# Mutational analysis of a nanobody against bacterial ribonuclease P protein

The target is the protein component of bacterial ribonuclease P.

Target sequence: MRFITSTREFQSIYQNYTKFSGNLFIYLIENNSSEEEFAVGIVTSKKVGKAVRRNKIKRRVKSFFRENRAQISAKGKMIIIAKPAAADADWQEIKKELHDFLEKIKTK

Starting nanobody, numbered sequentially along the chain: QVQLQESGGGLVQAGGSLRLSCAASGSLLAKSLIGWYRQAPGKQREFVAISWFELVHEAGSVKGRFTISRDNAKNTVYLQMNSLEPEDTAVYYCNVDGFLGNYWGQGTQVTVSA

Predicted structure:
């Protein structure tokens, strides 16, 4: 498990992806990825709030994936885009949605 | 239900500019992922630009030259293309991916001559 920060990797995902939408986040999963590791990039819009709030959401999402890295069997690249609703969500709501999404992508 | 109509393509000399438009009907652009993609003859479709709200990501090959934008009141997506090069010659497709689904336009031809 690793985090994506490079423009080239973001571009690779935008090239060909499948979108899933939750209450708090949008998920763009790279189609036909050859990536053997689970790789995730995190994007926030100014609609989420000022920089402090955006950085808090990024930290929380990163913390979720670090805490759960041993349970992640998925491979490939994805981008998680924070919706404005994520700014008002508490930590338990964020964890529940991210957990439910990881369970959803395991089954297929 | 959702229809996308591109316009603004054509023939232009290298160094020139064009503005592509994509009129959407039946969709709310304000809450959609919007994008532009292009396909040159004999090549795979390639990513040009994507936007969600004020977030903008552009392909490295067009960064600084192309700008994606939207006018939510007119329900229209734009691609401003500056400093055009012959390698920008392609059919350009707009893409809108919102709660009603993922829709593609039919494309508009851009041809850049030396």
């Amino acid at each position: 498990m690793r985090f994506i920060t490079s423009t080239r990797e973001f571009q690779s995902i935008y090239q060909n992806y499948t979108k899933f939408s939750g209450n708090l986040f949008i998920y763009l999963i790279e189609n036909n990825s050859s990536e053997e590791e689970f790789a995730v990039g995190i994007v926030t819009s100014k609609k989420v709030g000022k920089a402090v709030r955006r950085n808090k959401i990024k930290r929380r999402v990163k913390s979720f994936f670090r805490e759960n890295r041993a349970q992640i069997s998925a491979k490939g690249k994805m981008i998680i885009i924070a919706k404005p609703a994520a700014a008002d969500a508490d930590w338990q709501e964020i964890k529940k949605e991210l957990h439910d999404f990881l369970e959803k992508i395991k089954t297929k | 239900q959702v229809q996308l109509q591109e316009s603004g393509g054509g023939l232009v000399q290298a160094g020139g500019s064009l503005r592509l438009s994509c009129a959407a009907s039946g969709s709310l652009l304000a809450k959609s992922l919007i994008g532009w993609y292009r396909q040159a003859p004999g090549k795979q479709r390639e990513f040009v630009a994507i936007s969600w709200f004020e977030l903008v990501h552009e392909a490295g090959s067009v960064k600084g030259r192309f700008t994606i934008s939207r006018d939510n009141a007119k329900n229209t997506v734009y691609l401003q293309m500056n400093s055009l090069e012959p390698e920008d010659t392609a059919v350009y497709y707009c893409n809108v991916d919102g709660f009603l689904g993922n829709y593609w336009g039919q494309g508009t031809q851009v041809t850049v001559s030396a």

All structures, and all verdicts on whether a mutation strengthens, weakens or maintains binding, are computed rather than measured.

## 1. L55H+G98Y

The double mutant L55H+G98Y underperforms the starting sequence in silico by a wide margin. Before mutation, L55 in CDR2 rests against target V43, and G98 in CDR3 grazes target K19. Afterwards, the nanobody cannot be placed reliably on the target. Either new ring could be responsible, and the starting design remains the parent sequence.

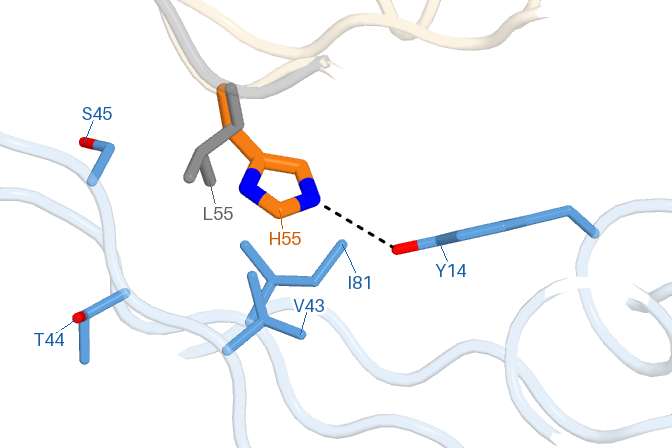
L55H with target Y14, V43, T44, S45 and I81, showing the old side chain in gray, the new one in orange and the target residues in blue. Only one of the repeated predictions is pictured each time, with dashes for its possible hydrogen bonds; a bond that most other predictions lack is treated as absent in the text.

## 2. H57I

H57I, in CDR2, is expected to hurt binding severely. The parent histidine both lies against target Y14 and hydrogen bonds to it, whereas the mutant has no dependable bound arrangement. Isoleucine is branched and aliphatic, so it may be a poor substitute for a flat ring beside this tyrosine.

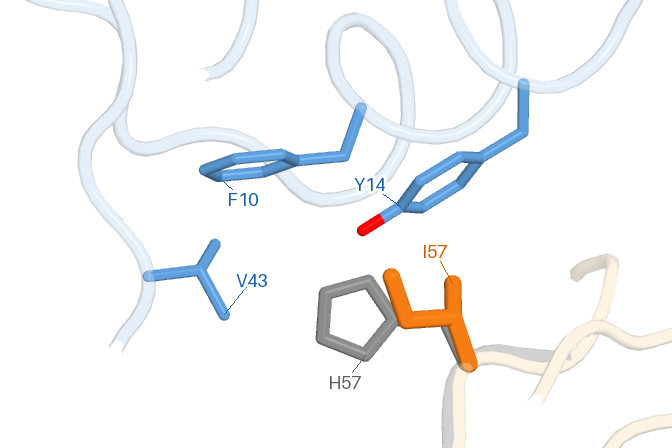
H57I overlaid on the parent pose, with target F10, Y14 and V43.

## 3. D97Q

The CDR3 mutant D97Q greatly underperforms the parent sequence in silico. D97 sits against target K19 and forms a salt bridge with it. Glutamine is polar but neutral and one carbon longer, and the mutant yields no convincing complex. Loss of the charge pair is the likely cause.

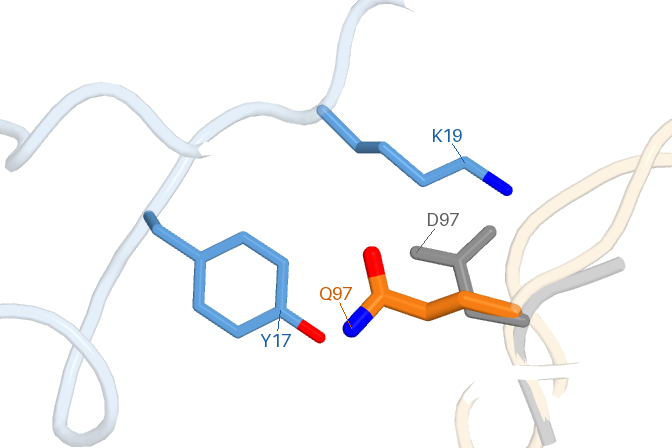
D97Q superimposed on the parent pose, beside target Y17 and K19.

## 4. E54Y

E54Y is expected to hurt substantially. In the parent sequence, this CDR2 glutamate contacts target S45 and K46 and hydrogen bonds to the K46 backbone, where a loop runs into a helix. With tyrosine, the binding mode becomes uncertain. A bulky neutral ring probably suits this lysine-rich turn less well than a carboxylate does.

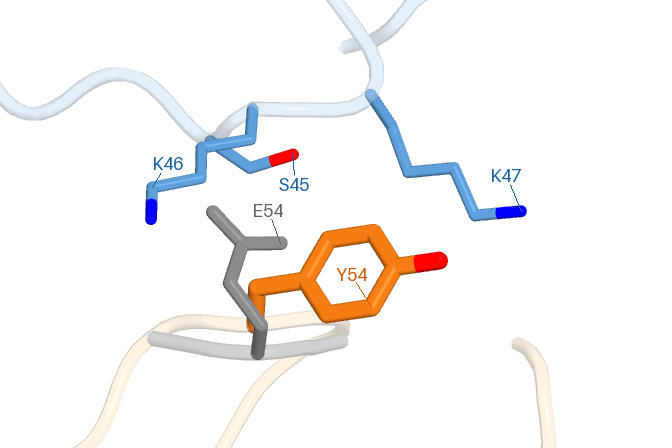
E54Y laid onto the parent pose, with target S45, K46 and K47.

## 5. D97M

In silico, D97M underperforms the parent sequence heavily. Methionine could in principle lie along the hydrocarbon part of target K19, but it cannot pair with the terminal amine as aspartate does. No reliable complex emerges, which suggests that nonpolar contact cannot replace the salt bridge.

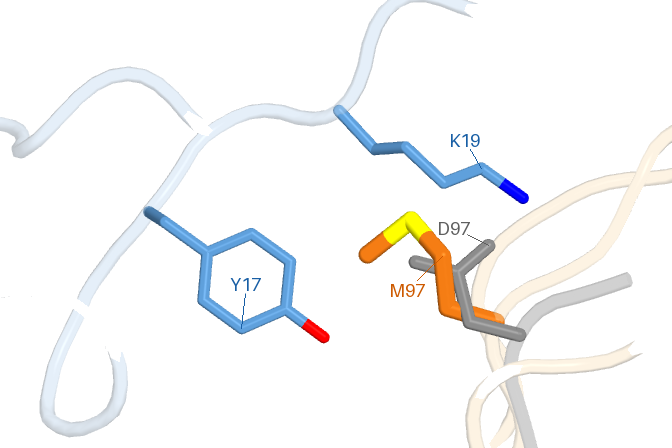
D97M overlaid on the parent pose, near target Y17 and K19.

## 6. L55K

L55K performs about level with the parent sequence in silico and is not carried forward. The leucine contact with target V43 gives way to a glancing approach of lysine to target T44 and S45. Elsewhere, binder W52 leaves target I26 and picks up target Y14 and V43, while binder L33 takes over the I26 contact. This rearrangement may compensate for the missing leucine.

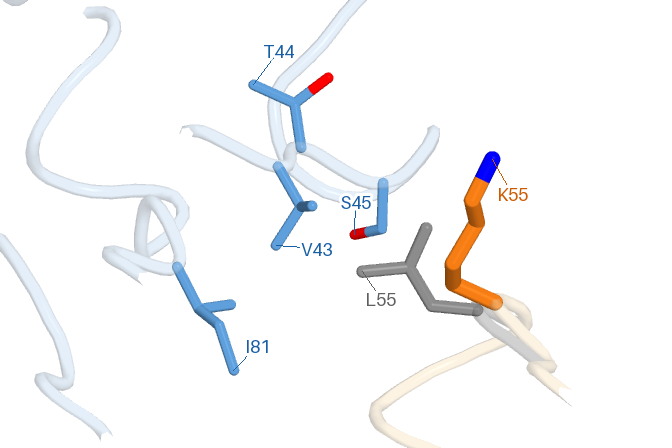
L55K with target V43, T44, S45 and I81.

## 7. D97L

D97L is expected to hurt binding greatly. Leucine branches at the same carbon as aspartate but offers no charge to target K19, and the mutant finds no well-defined position on the target. A roughly similar shape is apparently not enough.

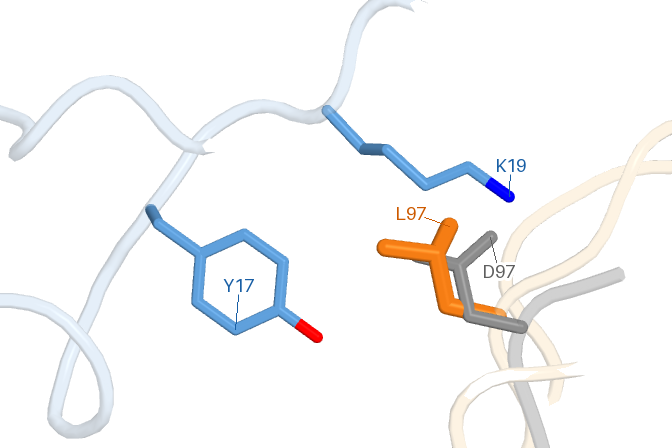
D97L superimposed on the parent pose, with target Y17 and K19.

## 8. N95V

The CDR3 mutation N95V causes the design to underperform badly in silico. N95 only brushes target Y17, yet the valine mutant cannot be placed with confidence. So slight a contact does not explain the result; the asparagine may instead help to shape the base of CDR3.

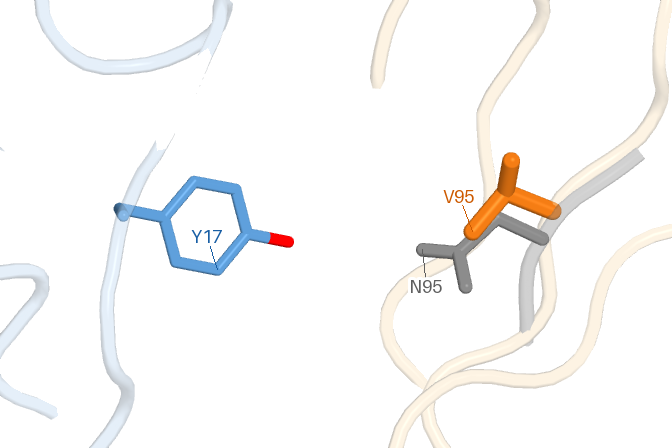
N95V next to target Y17.

## 9. G98W

G98W is expected to hurt severely. The parent glycine makes only marginal contact with target K19, and tryptophan leaves no trustworthy complex. The large indole might crowd the neighboring salt bridge from binder D97, or the loop might need a backbone conformation that glycine adopts more easily.

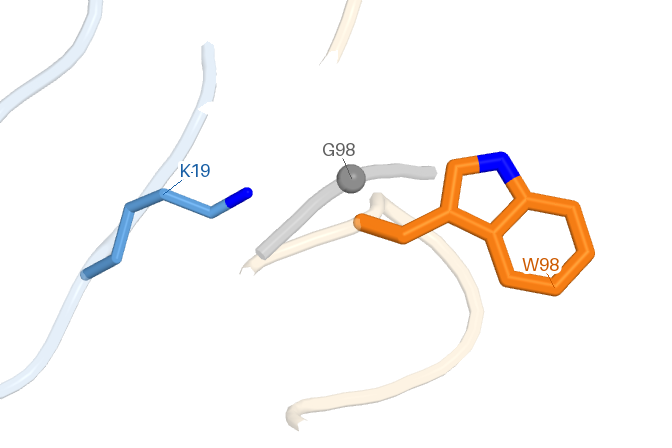
G98W laid onto the parent pose, beside target K19.

## 10. D97Y

Relative to the parent sequence, D97Y underperforms sharply in silico. An aromatic ring can interact favorably with a lysine cation, but no credible bound structure appears once tyrosine replaces the salt bridge to target K19. The missing charge probably matters, and the added bulk may compound it.

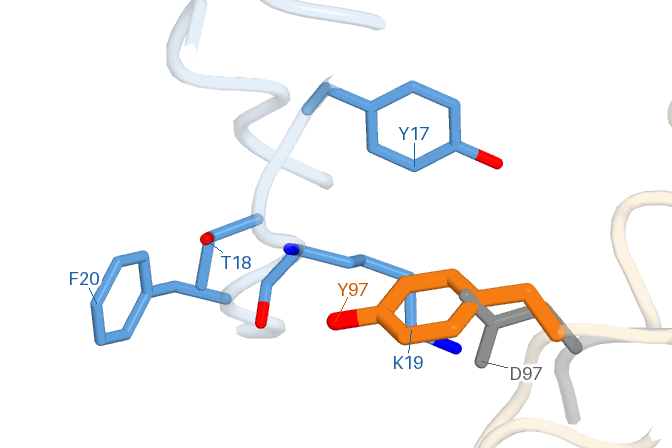
D97Y overlaid on the parent pose, with target Y17, T18, K19 and F20.

## 11. D97S

D97S is expected to hurt by a large margin. Serine removes the carboxylate that pairs with target K19, and the placement of the nanobody becomes unreliable. Because serine is small and polar, neither crowding nor hydrophobicity accounts for all the results at this position. What the substitutions share is the loss of negative charge.

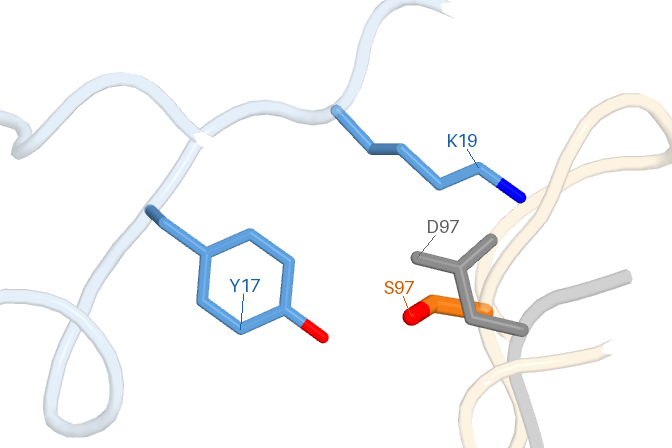
D97S superimposed on the parent pose, near target Y17 and K19.

## 12. H57W+D97Q

H57W+D97Q strongly underperforms the parent sequence in silico. It replaces both the histidine that hydrogen bonds to target Y14 and the aspartate that pairs with target K19, and gives no dependable complex. D97Q is very damaging alone, so this mutant says little about tryptophan at position 57.

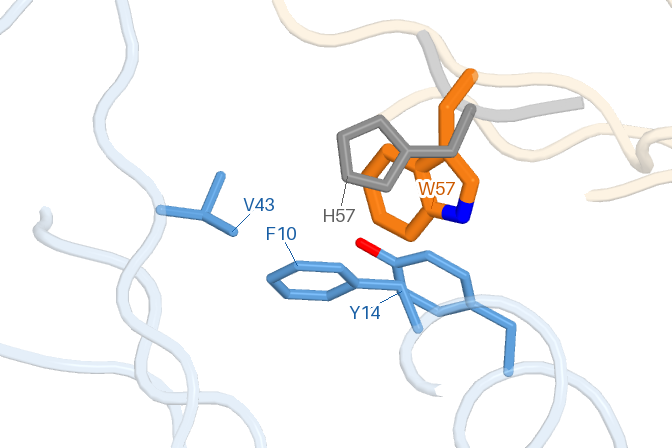
H57W laid onto the parent pose, with target F10, Y14 and V43.

## 13. D97Q+G98V

Together, the adjacent mutations D97Q+G98V are expected to hurt greatly. Both parent residues face target K19, the aspartate through its salt bridge and the glycine only lightly. The mutant has no clear binding mode. Valine therefore does not rescue D97Q, although its own effect cannot be separated.

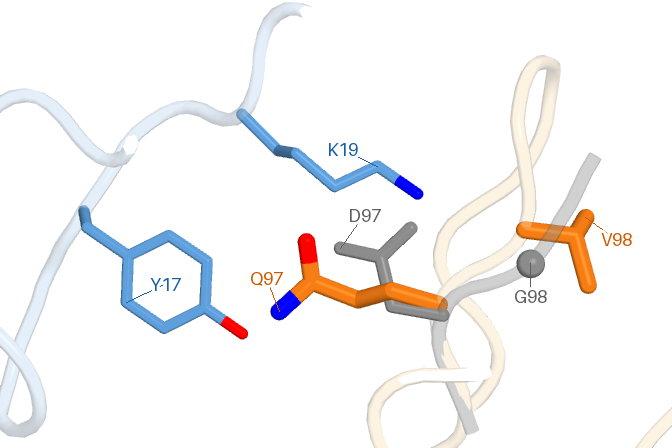
D97Q+G98V overlaid on the parent pose, beside target Y17 and K19.

## 14. I50E+L55M

The CDR2 mutant I50E+L55M underperforms drastically in silico. In the parent sequence, I50 lies against target Y14 and Y17 and L55 against target V43; the mutant cannot be positioned reliably. Burying a carboxylate against tyrosine rings is likely to be costly. Since position 55 tolerates lysine, I50E is the stronger suspect, but neither mutation is tested alone.

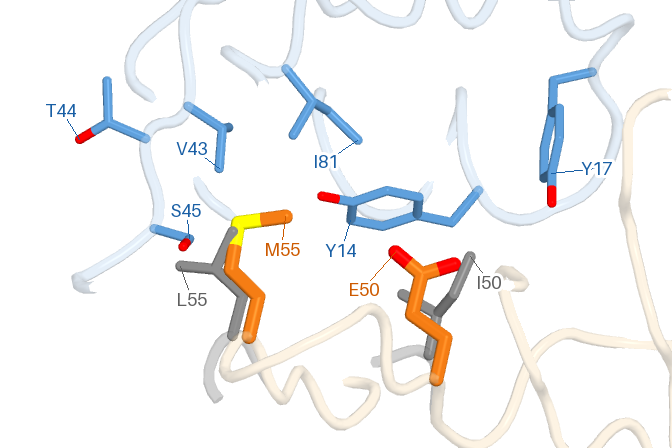
I50E+L55M superimposed on the parent pose, with target Y14, Y17, V43, T44, S45 and I81.

## 15. W52D

W52D is expected to hurt binding severely. This CDR2 tryptophan covers target I26 and the stretch comprising I81, A82, K83 and P84. With aspartate, no convincing complex forms in the model. Despite the nearby lysine, the patch is largely nonpolar and appears to need a broad ring more than a negative charge.

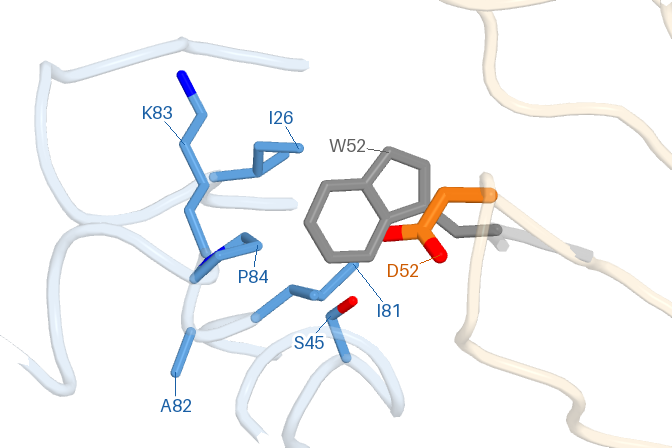
W52D with target I26, S45, I81, A82, K83 and P84.

## 16. F53Y+H57F

F53Y+H57F outperforms the parent sequence in silico and replaces it. At CDR2 position 53, tyrosine keeps the contacts that phenylalanine makes with target K47 and P84. At position 57, phenylalanine gives up the hydrogen bond to target Y14 but still lies against that ring, and it also reaches T7, F10 and Q11 along the target helix.

Wider packing on this helical face plausibly outweighs the lost hydrogen bond. Taken with H57I, the result suggests a preference for an aromatic ring over hydrophobicity alone. However, neither mutation is isolated, so the gain belongs to the pair.

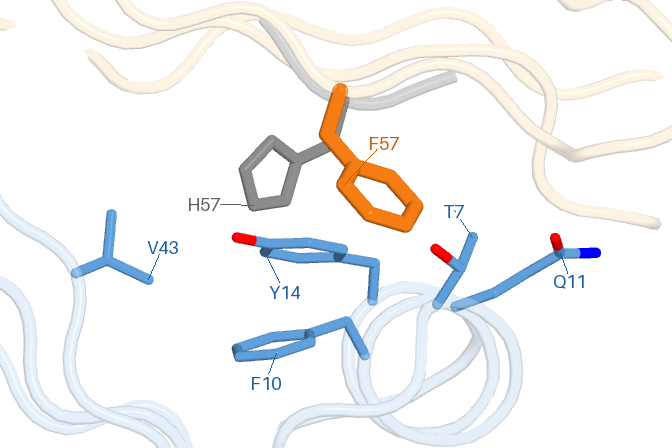
H57F with target T7, F10, Q11, Y14 and V43.

## 17. E54D

E54D, added to F53Y+H57F, is expected to help and is carried forward. Aspartate retains the contacts with target S45 and K46 and the hydrogen bond to the K46 backbone. It adds hydrogen bonds to target S45 and the K47 backbone, although the S45 bond does not appear in every model containing D54.

The charge is unchanged, so the benefit probably comes from geometry. Backbone amides at the start of a helix lack their usual partners, and a side chain shorter by one methylene may present its carboxylate to them more precisely.

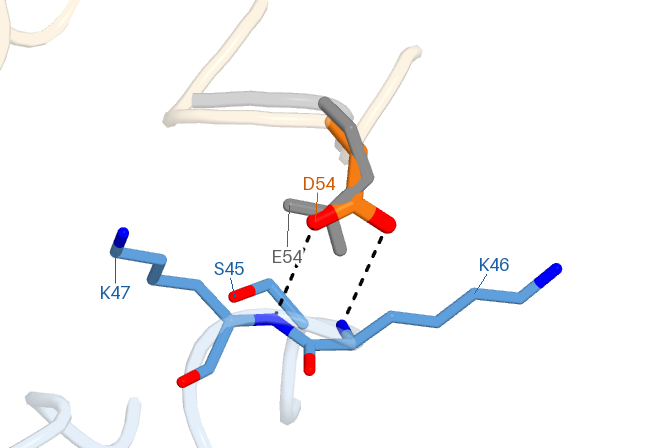
E54D beside target S45, K46 and K47.

## 18. W52Y

In silico, W52Y outperforms the parent sequence, and the mutation is retained. In this background, W52 contacts just target I26 and I81, and tyrosine contacts the same residues, so the contacts do not explain the gain. The smaller ring may fit more comfortably while preserving the nonpolar cover that aspartate cannot supply.

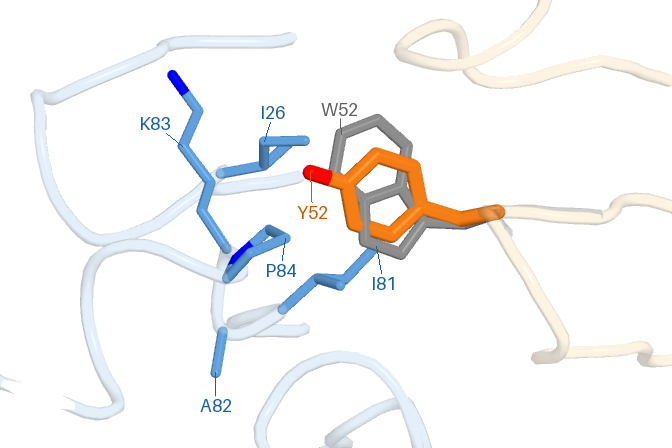
W52Y with target I26, I81, A82, K83 and P84.

## 19. D54Q+N95I

D54Q+N95I is expected to hurt greatly and is not kept. Unlike aspartate, Q54 neither rests on target K46 nor hydrogen bonds to its backbone. It does bond to target S45, and it lies against target K47 while keeping the bond to that backbone. I95 has no persistent target contact, whereas asparagine skims target Y17. Nearby, binder D97 gains a backbone hydrogen bond to target K19 but loses its packing against that lysine.

Removing the negative charge at the start of the helix could be costly, as could disturbing CDR3, given the result for N95V. The two effects cannot be separated here.

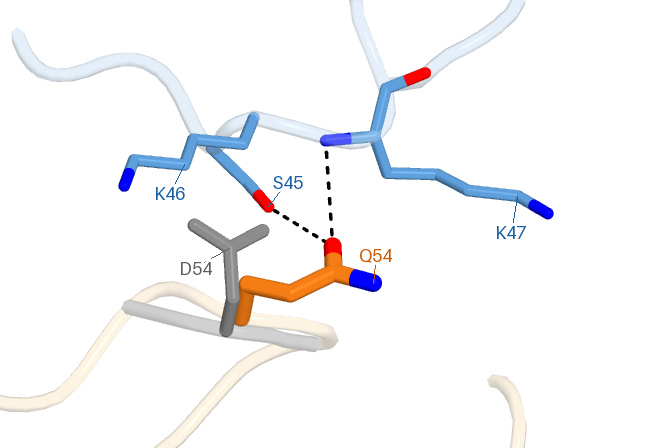
D54Q next to target S45, K46 and K47.

## Final design

The best design carries W52Y+F53Y+E54D+H57F, all in CDR2, from mutants 16, 17 and 18. It far outperforms the starting nanobody in silico, and its interface is predicted with confidence.

Final sequence: QVQLQESGGGLVQAGGSLRLSCAASGSLLAKSLIGWYRQAPGKQREFVAISYYDLVFEAGSVKGRFTISRDNAKNTVYLQMNSLEPEDTAVYYCNVDGFLGNYWGQGTQVTVSA

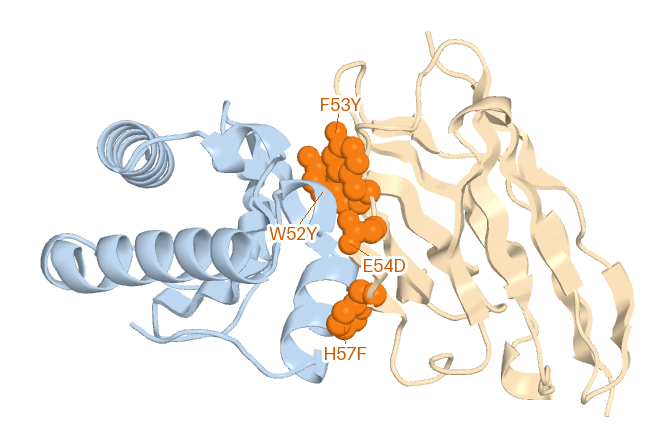
The whole final complex, with the target in pale blue, the nanobody in pale orange and the side chains that differ from the start as orange spheres.

## What the predictions favor

The predictions favor a binder that combines aromatic packing with two well-placed aspartates. Binder D97 pairs with target K19, and none of glutamine, methionine, leucine, tyrosine or serine can stand in for it. Binder D54 meets the backbone of target K46 and K47, where the shorter acid is preferred to glutamate and tyrosine is strongly disfavored.

Among the aromatic positions, tyrosine is preferred to tryptophan at binder position 52, over target I26 and I81. Binder F57, on the target helix from T7 to Y14, is favored together with binder Y53, against target K47 and P84. Binder I50 is best left nonpolar beside target Y14, although that evidence comes from a double mutant. Framework residues Y37, R45, F47 and G60 engage target Q11, Y14 and Q15 in both the starting and final models, but their tolerance for change is untested.

Binder position 55 accepts either leucine or lysine. The changes to avoid in the binder are neutralizing either acid, placing a carboxylate at position 52 or probably 50, and exchanging the ring at 57 for isoleucine. The predictions also favor keeping N95 and G98: they make little contact with the target, yet every mutant that alters either is expected to bind far less well.